# Side-chain requirements of an antibody Fv directed at a DUF4468 protein

The target was a DUF4468 domain-containing protein from Bacteroidota. Its site comprised a helical stretch near the C terminus, adjacent hydrophobic strand residues, and loops bearing charged side chains.

Target sequence: MKTFKSLLFIFFIGLGAAHAQTDKSYFVDLPSANQDAAFDNVLQLLLTSDYFVLSADKDSGLIQCKIVLDDSKVFTKLEVAILEYNLLIRDNSGKGARIYIQANLKQKIRTVKVNNSGVFNDDNGVTKKPKYYDPLIAFLTSKLM

Starting Fv: VH: QVQLQESGPGLVKPSETLSLTCTVSGFSINRHDWHWVRQAPGKGLEWLGVIEEDGDTDYNTPFTSRLTISVDTSKNQFSLKLSSVTAADTAVYYCARTYQGAFDHWGQGTLVTVSS VL: EIVLTQSPDFQSVTPKEKVTITCRASQSRLAVVHWYQQKPDQSPKLLIKHDSIRDSGIPSRFSGSGSGTDFTLTINSLEAEDAATYYCQQHYFDSLTFGQGTKLEIK

This is the structural model for those sequences.
């Protein structure tokens, strides 16, 4: 099944190309790994972490994962945030591998009304805030470099 | 070369507002995340909060009701206001920058004493 | 909140010795730790980022390691100029915390 290959590939390539200027582009360079080794190492690392793997397609170089965050700065225990990540592992022009990272912020909002007790996903779309990338970047950098 | 320099009054009276400014040189303040960290005499480092490059702020929980961090991009400066200070707020105040979660640049620090 | 606990709080050390400082995170196997050196009356200085990567210009006698919740800073062959207080720090999404510090003095 190759349902996400072409669309996500084009989107990530555009973001990677913009990182050199003012745009918020996120990636990790692995100078000692080729693309195939980097893919396997990232997947193995995520599978033993709190990042839950949603899908992995080695032919496209795409890994999708998520992490669930409790909002520690909000008093209600009924609100959680879900970060979904697209990781696209590509050759870095013969200089090892590059992991392109895109974060999609989803927020579950739970109501406590007696008549309408429900959970719904509020998809906030792609976020570019460093705080949603820095922990994953630091983790990948620490474990794979 | 990125440099950060704190400025502001070294003495503040109890119940008043502590106000500091960090001037950034050698780099545009509208990139990266800019933090305030303090250190009481003889004590460890305490993170106060951050202003992100897009102007959003995040404050350490004990300070959410008293702390305001703001930015003035025309002066390449960001600022701290801490209201209702007590002697417990006496500390050296540092401005600092993070990249990928690590503090890679620090100001020299400024001592603020809260005293009658 | 992730609490970082360093050990020891204080250590008196002899030059040329190997020194190990530990930092334990209260939770999360995802913790990634950075290390800072602070000399008296100076600002902190980044030594090690992402557990084990020396910042630019840091002497090779400084090294870091760790995984899970246990992290170490090692100074191989201590120099007199290494007398300082050392801090670990982590940033996990909305949680940013420092360890309480480890003071090294020279005998």
């Amino acid at each position: 099944m190759k349902t996400f290959k072409s669309l996500l590939f084009i989107f990530f390539i555009g973001l990677g190309a913009a990182h050199a200027q003012t745009d918020k582009s996120y990636f990790v360079d692995l100078p000692s790994a080729n693309q195939d080794a980097a893919f396997d190492n990232v997947l193995q690392l995520l599978l033993t972490s709190d990042y839950f793997v949603l899908s992995a397609d080695k032919d496209s170089g795409l890994i999708q994962c998520k992490i669930v965050l409790d909002d520690s700065k909000v008093f209600t225990k009924l609100e959680v945030a879900i970060l979904e990540y697209n990781l696209l592992i590509r050759d870095n022009s013969g200089k090892g591998a590059r992991i392109y990272i895109q974060a999609n912020l989803k927020q579950k909002i739970r109501t406590v009304k007696v008549n309408n007790s429900g959970v719904f996903n509020d998809d906030n779309g792609v976020t570019k805030k460093p705080k949603y990338y820095d922990p994953l970047i630091a983790f990948l950098t620490s474990k794979l470099m | 070369q990125v440099q950060l320099q704190e400025s502001g009054p070294g003495l503040v009276k109890p119940s008043e507002t502590l106000s500091l400014t960090c001037t950034v040189s050698g780099f545009s303040i509208n990139r990266h995340d800019w933090h305030w960290v303090r250190q009481a005499p003889g004590k460890g480092l305490e993170w106060l909060g951050v202003i992100e490059e897009d102007g959003d702020t995040d404050y350490n929980t004990p300070f959410t009701s008293r702390l305001t961090i703001s930015v003035d991009t025309s002066k390449n400066q960001f600022s701290l206001k801490l209201s209702s200070v007590t002697a417990a707020d006496t500390a050296v105040y540092y401005c600092a920058r993070t990249y990928q979660g690590a503090f890679d640049h620090w100001g020299q620090g400024t001592l603020v004493t809260v005293s009658s | 909140e992730i609490v970082l606990t360093q050990s020891p709080d204080f250590q008196s050390v002899t030059p040329k010795e190997k020194v190990t400082i530990t930092c334990r995170a209260s939770q999360s196997r995802l913790a990634v730790v950075h290390w800072y050196q602070q000399k008296p009356d100076q600002s902190p200085k980044l030594l090690i980022k992402h557990d084990s990567i020396r910042d630019s210009g840091i002497p090779s006698r400084f090294s870091g390691s760790g995984s899970g919740t246990d992290f170490t800073l090692t100074i191989n062959s201590l120099e007199a100029e290494d007398a300082a207080t050392y801090y670990c720090q982590q940033h996990y999404f909305d949680s940013l915390t420092f360890g309480q510090g480890t003071k090294l003095e020279i005998k």

All structures and binding effects described here were predicted computationally rather than measured. Numbering is sequential along each chain and follows no antibody convention. Binder residues carry the prefix VH or VL, and unprefixed residues belong to the target. Each mutant was compared with the parent sequence, meaning the best design available at that point.

## The VL loops along the target helix

The first mutant combined VH p.Ser28Ile with VL p.Tyr92Trp and was expected to enhance affinity. In CDR-L3, the tyrosine had only grazed Ile67 and Pro135, whereas tryptophan packed against both, taking over the Ile67 contact from VL Phe93. The larger ring plausibly spanned strand and helix better. VH position 28, in CDR-H1, made no stable contact in either form, although its contribution was not tested separately. Both substitutions were carried forward.

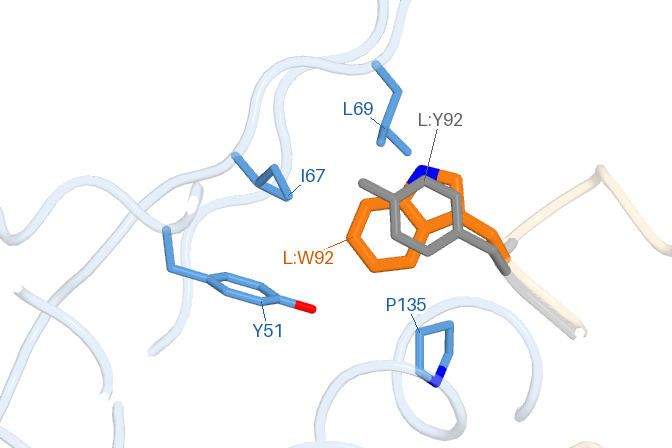
VL p.Tyr92Trp is shown with the old side chain in gray, the new in orange, and target Tyr51, Ile67, Leu69 and Pro135 in blue. These views use one predicted model apiece and draw its polar contacts as dashes; only those that persist from model to model count as bonds in the text.

With VL p.His50Asn, in CDR-L2, the modelled interface deteriorated. Histidine had rested against Ala138, Thr141 and Ser142, with a backbone hydrogen bond to Ser142, while asparagine retained only the Ala138 contact. The smaller amide apparently could not cover the helix as the ring did, and histidine was kept.

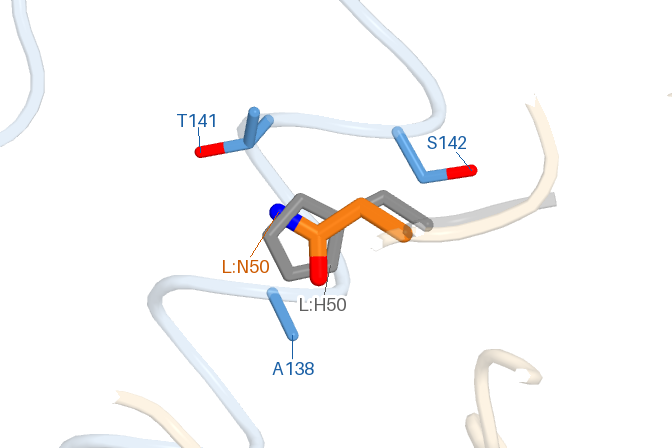
VL p.His50Asn is shown beside target Ala138, Thr141 and Ser142.

VL p.His91Phe left predicted affinity essentially unchanged. This CDR-L3 histidine had lain at the margin of Pro135, and phenylalanine packed against Lys131, Asp134 and Pro135. The contacts did not explain why the added packing brought no benefit, and the substitution was not adopted.

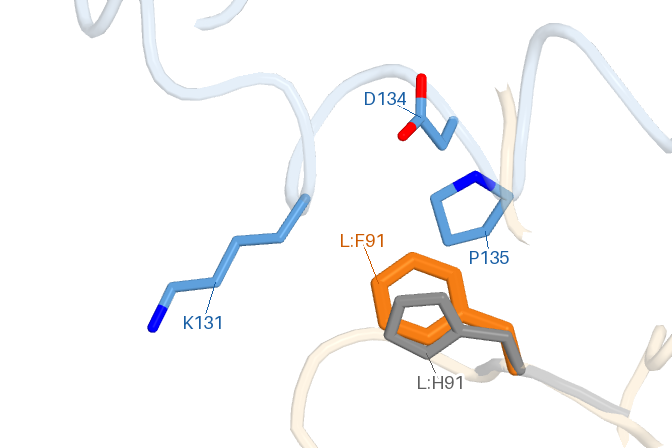
VL p.His91Phe is shown with target Lys131, Asp134 and Pro135.

## The lysine patch and the hydrophobic surface

Pairing VH p.Glu52Asp with VH p.Asp56Gly made little difference to expected affinity, so the parent sequence stood. Shortening these CDR-H2 side chains removed the salt bridges from VH Glu52 to Lys129 and Lys131 and from VH Asp56 to Lys129. The pose shifted, however, and VH Asp58 paired with Lys131 while VH Asp33 met Pro130, which may have offset the losses.

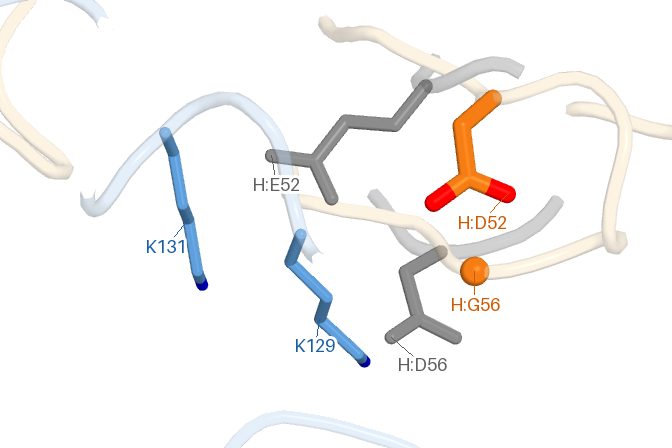
VH p.Glu52Asp and VH p.Asp56Gly are shown with target Lys129 and Lys131.

The mutant bearing VL p.His50Leu and VL p.Phe93Val was expected to reduce affinity greatly and was discarded. Like asparagine before it, VL Leu50 reached only Ala138. In CDR-L3, VL Phe93 had lain against Leu69, Leu83, Tyr132 and Pro135, a largely hydrophobic surface joining strands and helix, and the smaller valine lost Leu83 and Pro135. Thinner packing in both loops probably accounted for the size of the decline.

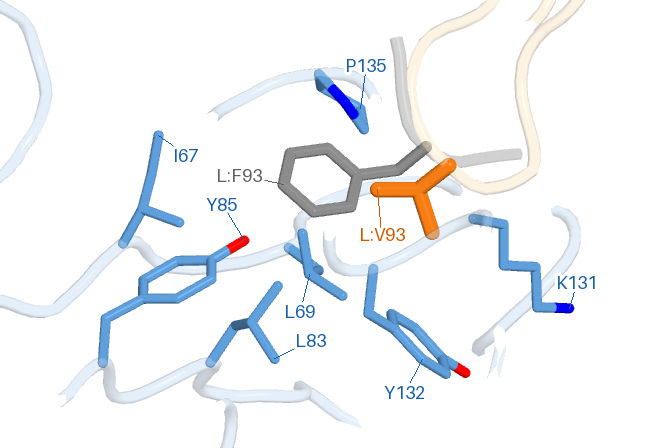
VL p.Phe93Val is shown among target residues including Leu69, Leu83, Tyr132 and Pro135.

When VL p.Phe93Leu accompanied VL p.Asp94Gln, the modelled interface deteriorated. Leucine also failed to engage Leu83 and Pro135, suggesting that hydrophobicity alone was insufficient. Glutamine removed a negative charge near Asp71 and touched Val74, but gave up a salt bridge to Lys131. The two effects could not be separated, and neither substitution was kept.

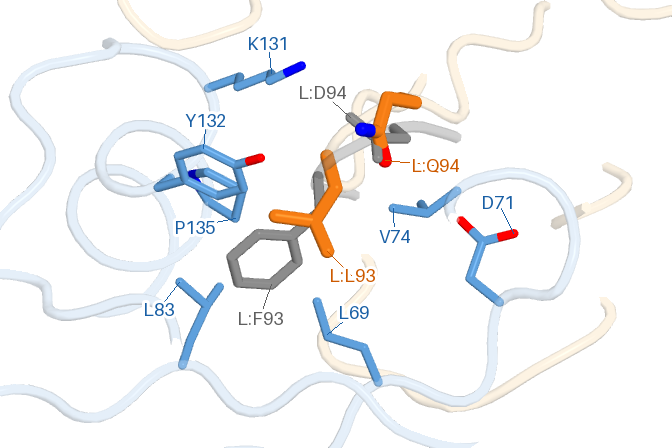
VL p.Phe93Leu and VL p.Asp94Gln are shown with target residues including Asp71, Val74, Leu83, Lys131 and Pro135.

VH p.Asp58Ala was predicted to be roughly neutral for affinity. The CDR-H2 aspartate had formed a salt bridge with Lys73, and alanine made no lasting contact. Exposed ion pairs often contribute little because water competes for both partners, which may have applied here. The parent sequence was retained.

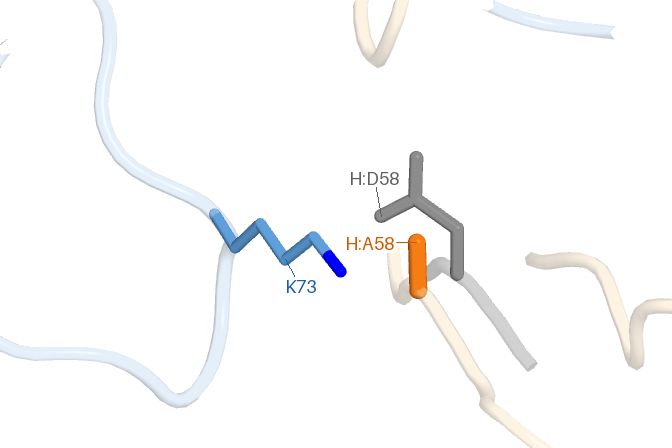
VH p.Asp58Ala is shown beside target Lys73.

## The start of the helix and the polar rim

Together, VH p.Asp33Leu and VH p.Asp56Glu improved the modelled interface, and both entered the parent sequence. In CDR-H1, aspartate had scarcely reached Pro130, whereas leucine packed against its nonpolar ring. The longer acid at VH position 56 kept the Lys129 salt bridge, lay along that lysine and also paired with Lys131. Elsewhere, VH Arg31 gained a hydrogen bond to the backbone of Ser25. This mutant alone could not apportion the benefit.

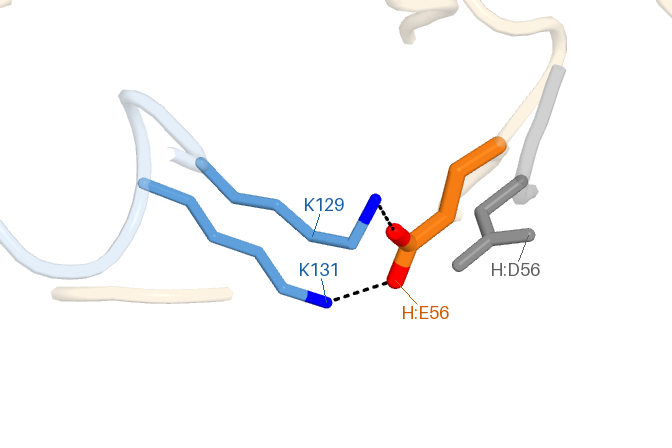
VH p.Asp56Glu is shown with target Lys129 and Lys131.

Expected affinity held about level with VL p.Ile53Val and VL p.Asp94Tyr, which were not carried forward. The CDR-L2 valine lost only a marginal contact with Thr141. VL Asp94 had touched Val74 in this parent sequence, while tyrosine packed against Lys131 and Tyr132 and hydrogen-bonded to the latter. VL Asp51 meanwhile lost its hydrogen bond to Ser142, possibly cancelling the gain.

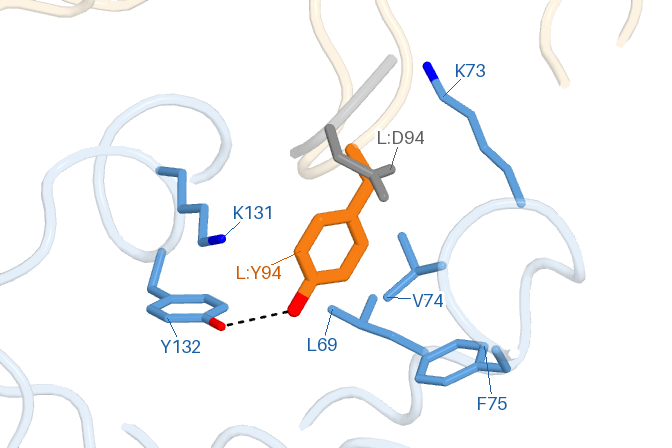
VL p.Asp94Tyr is shown with target residues including Lys73, Val74, Lys131 and Tyr132.

On introduction of VH p.Asn30Lys and VL p.Asp51Tyr, the modelled interface deteriorated sharply. The CDR-H1 asparagine had hydrogen-bonded to the Asp23 backbone and rested against Lys24. Lysine lost both interactions and set a positive charge beside Lys24. In CDR-L2, tyrosine still engaged Ser142 but removed an acid that had paired with Lys143 in the starting design. Poorer charge complementarity at either position could have been responsible, and the mutant was dropped.

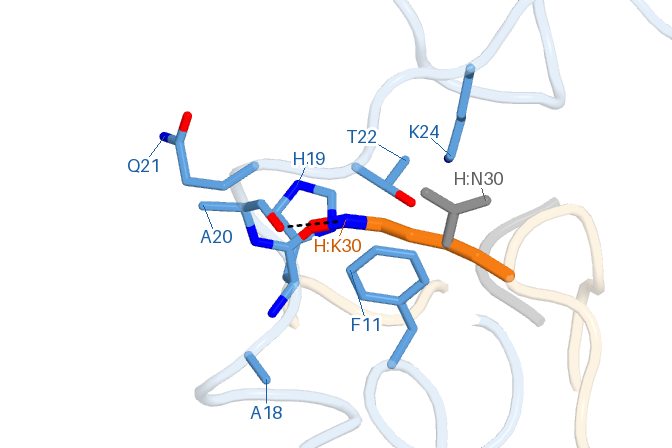
VH p.Asn30Lys is shown near target Gln21, Thr22 and Lys24, with the old binder laid onto the new pose.

## The surfaces around Pro130 and Pro135

The combination of VL p.Trp92Val and VL p.Phe93Val was expected to reduce affinity and was rejected. VL Val92 lost Ile67 and only brushed Pro135, while VL Val93 again missed Leu83 and Pro135. The pose shifted, bringing VL Leu30 onto Ile67 and VL Val32 onto Phe139, but these contacts apparently did not replace the bulk removed from CDR-L3.

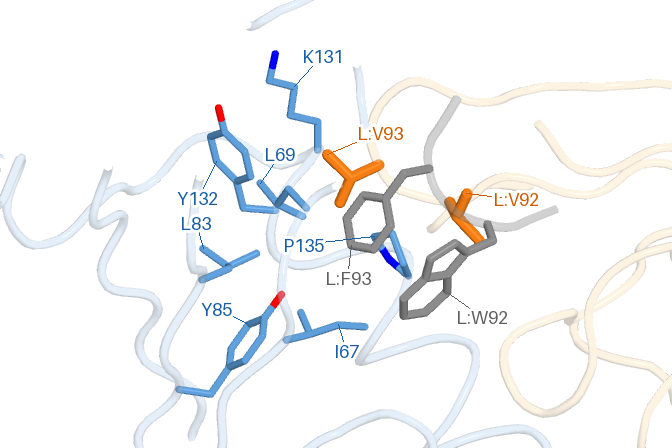
VL p.Trp92Val and VL p.Phe93Val are shown with target residues including Ile67, Leu69, Leu83 and Pro135.

The reversion VH p.Leu33Asp caused the modelled interface to deteriorate. Packing against Pro130 disappeared, as did the bond from VH Arg31 to Ser25. Because VH Glu56 remained, this mutant isolated a contribution from the leucine, which was kept. Aspartate probably suited neither the proline ring nor the nearby negative charge of Asp134.

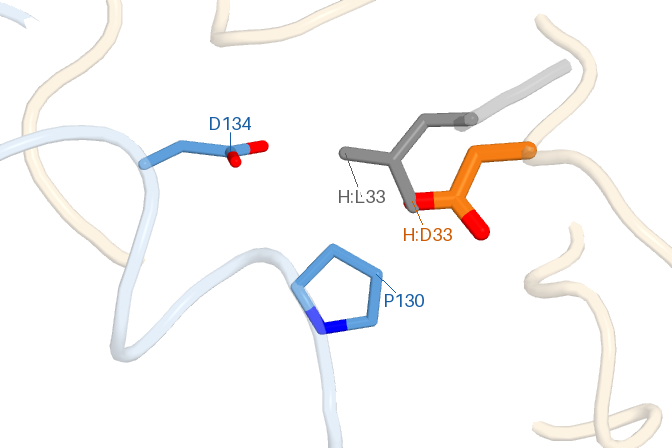
VH p.Leu33Asp is shown with target Pro130 and Asp134.

On its own, VL p.Phe93Ile was expected to enhance affinity, and it joined the parent sequence. Isoleucine preserved the contacts with Leu69, Leu83, Tyr132 and Pro135 and added Lys131. VL His91 also settled against Asp134 and Pro135, and VL Val32 against Phe139. An aromatic ring was thus dispensable. Longer than valine and branched nearer the backbone than leucine, isoleucine may have filled the space while letting its neighbours approach the helix.

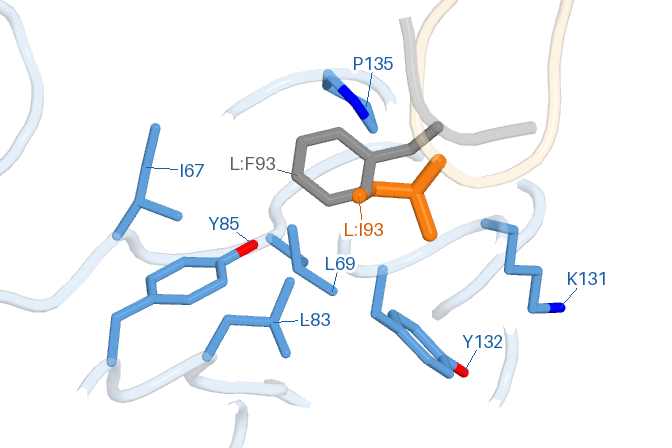
VL p.Phe93Ile is shown among target residues including Leu69, Leu83, Lys131, Tyr132 and Pro135.

A mutant carrying VL p.Val32Leu and VL p.Ile93Leu was expected to reduce affinity severely and was set aside. In CDR-L1, VL Val32 had contacted Ala138, Phe139 and Ser142, so both substitutions altered residues seated against the helix. The mutant could not be placed reliably on the target, leaving the structural cause unresolved.

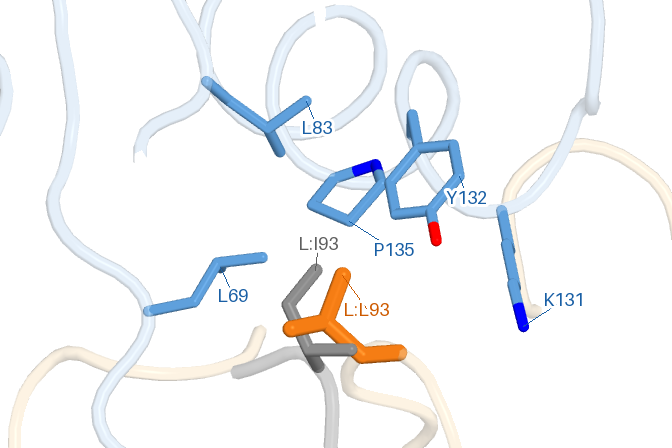
VL p.Ile93Leu is shown with target Leu69, Leu83, Lys131, Tyr132 and Pro135.

With VH p.Leu33Thr, the modelled interface deteriorated, and leucine again stayed. Threonine only skimmed Pro130, VH Arg31 lost its bond to Ser25, and VL Ile93 withdrew from Lys131 and Pro135. Since threonine is uncharged, the advantage of leucine seemed to involve nonpolar reach, beyond merely avoiding repulsion from Asp134.

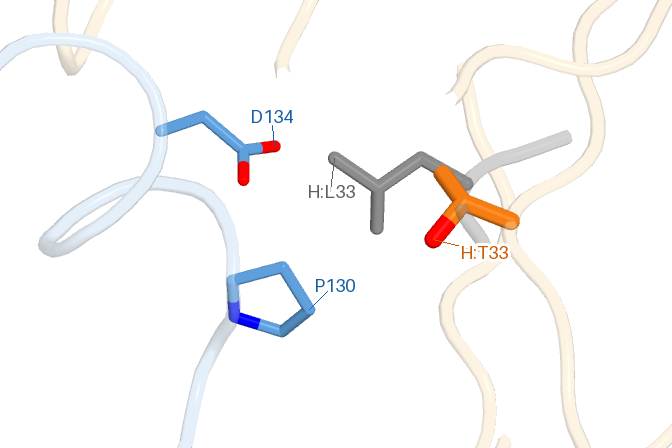
VH p.Leu33Thr is shown beside target Pro130 and Asp134.

## CDR-H2 and the aliphatic contacts of VL

VH p.Glu52Trp together with VL p.Ile93Leu was expected to reduce affinity markedly, and neither was retained. Tryptophan exchanged the Lys129 contact for packing against Pro130 and Lys131, and VH Asp54 lost its salt bridge to Lys129. VL Leu93 held only Leu69 and Tyr132, as it had earlier. That recurrence suggested a poor fit for leucine, although the bulky tryptophan may have shared responsibility.

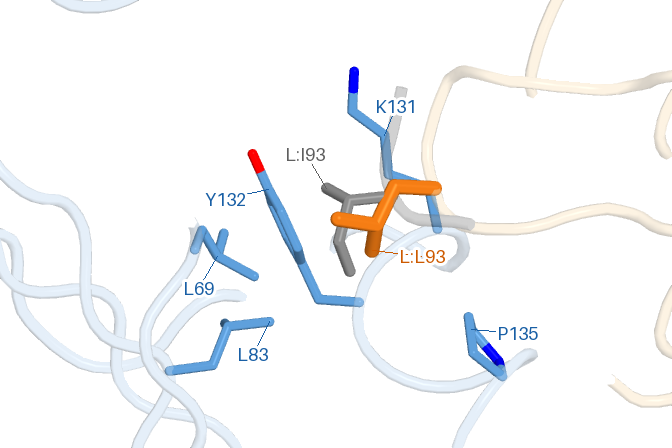
VL p.Ile93Leu is shown against target Leu69, Leu83, Lys131, Tyr132 and Pro135.

After VH p.Tyr59Leu and VL p.Val32Leu, the modelled interface deteriorated substantially, and the parent sequence was kept. VH position 59 maintained its hydrogen bond to Lys73, which was made through the backbone. VL Leu32, despite its greater size, lost Phe139 and Ser142. The pose shifted, separating VL His50 from Thr141 and breaking the bond between VL Asp51 and Ser142. The longer side chain may have pushed VL away from the helix, although it was never tested alone.

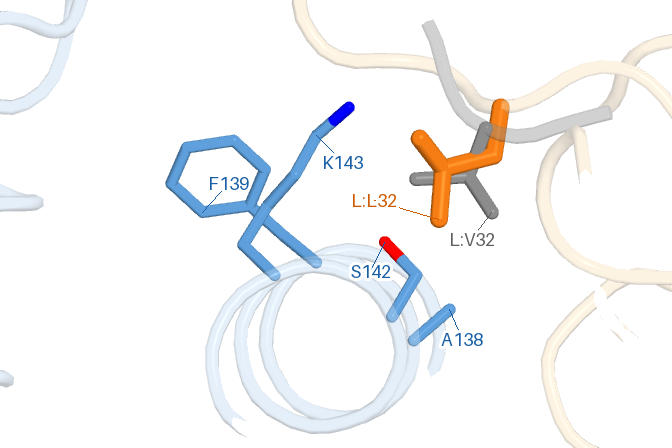
VL p.Val32Leu is shown with target Ala138, Phe139, Ser142 and Lys143.

## The interface as a whole

The best design carried VH p.Ser28Ile, p.Asp33Leu and p.Asp56Glu, with VL p.Tyr92Trp and p.Phe93Ile. Its interface was modelled with confidence, and its predicted affinity was far better than that of the starting Fv.

Final Fv: VH: QVQLQESGPGLVKPSETLSLTCTVSGFIINRHLWHWVRQAPGKGLEWLGVIEEDGETDYNTPFTSRLTISVDTSKNQFSLKLSSVTAADTAVYYCARTYQGAFDHWGQGTLVTVSS VL: EIVLTQSPDFQSVTPKEKVTITCRASQSRLAVVHWYQQKPDQSPKLLIKHDSIRDSGIPSRFSGSGSGTDFTLTINSLEAEDAATYYCQQHWIDSLTFGQGTKLEIK

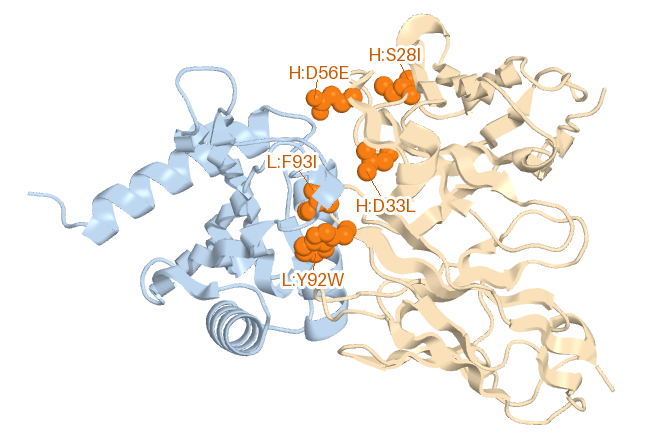
The whole final complex is shown with the target in pale blue, the binder in pale orange, and side chains differing from the start as orange spheres.

The predictions favored closely fitted packing along the helix from Pro130 to Ser142 and on the adjoining strands. Single substitutions gave the clearest support to leucine at VH 33 against Pro130, isoleucine at VL 93 between strands and helix, and histidine at VL 50 across Ala138, Thr141 and Ser142. Paired substitutions suggested a large aromatic residue at VL 92 and a compact valine at VL 32. Acidic CDR-H2 residues complemented Lys129 and Lys131, although individual salt bridges were dispensable, and added aromatic contacts at VL 91 or VL 94 brought no evident gain.

The predictions disfavored short polar residues at VH 33 and loss of the histidine ring at VL 50. On the less direct evidence of paired substitutions, they also argued against valine or leucine at VL 93, leucine at VL 32, a positive charge facing Lys24, and removal of the acid near Lys143.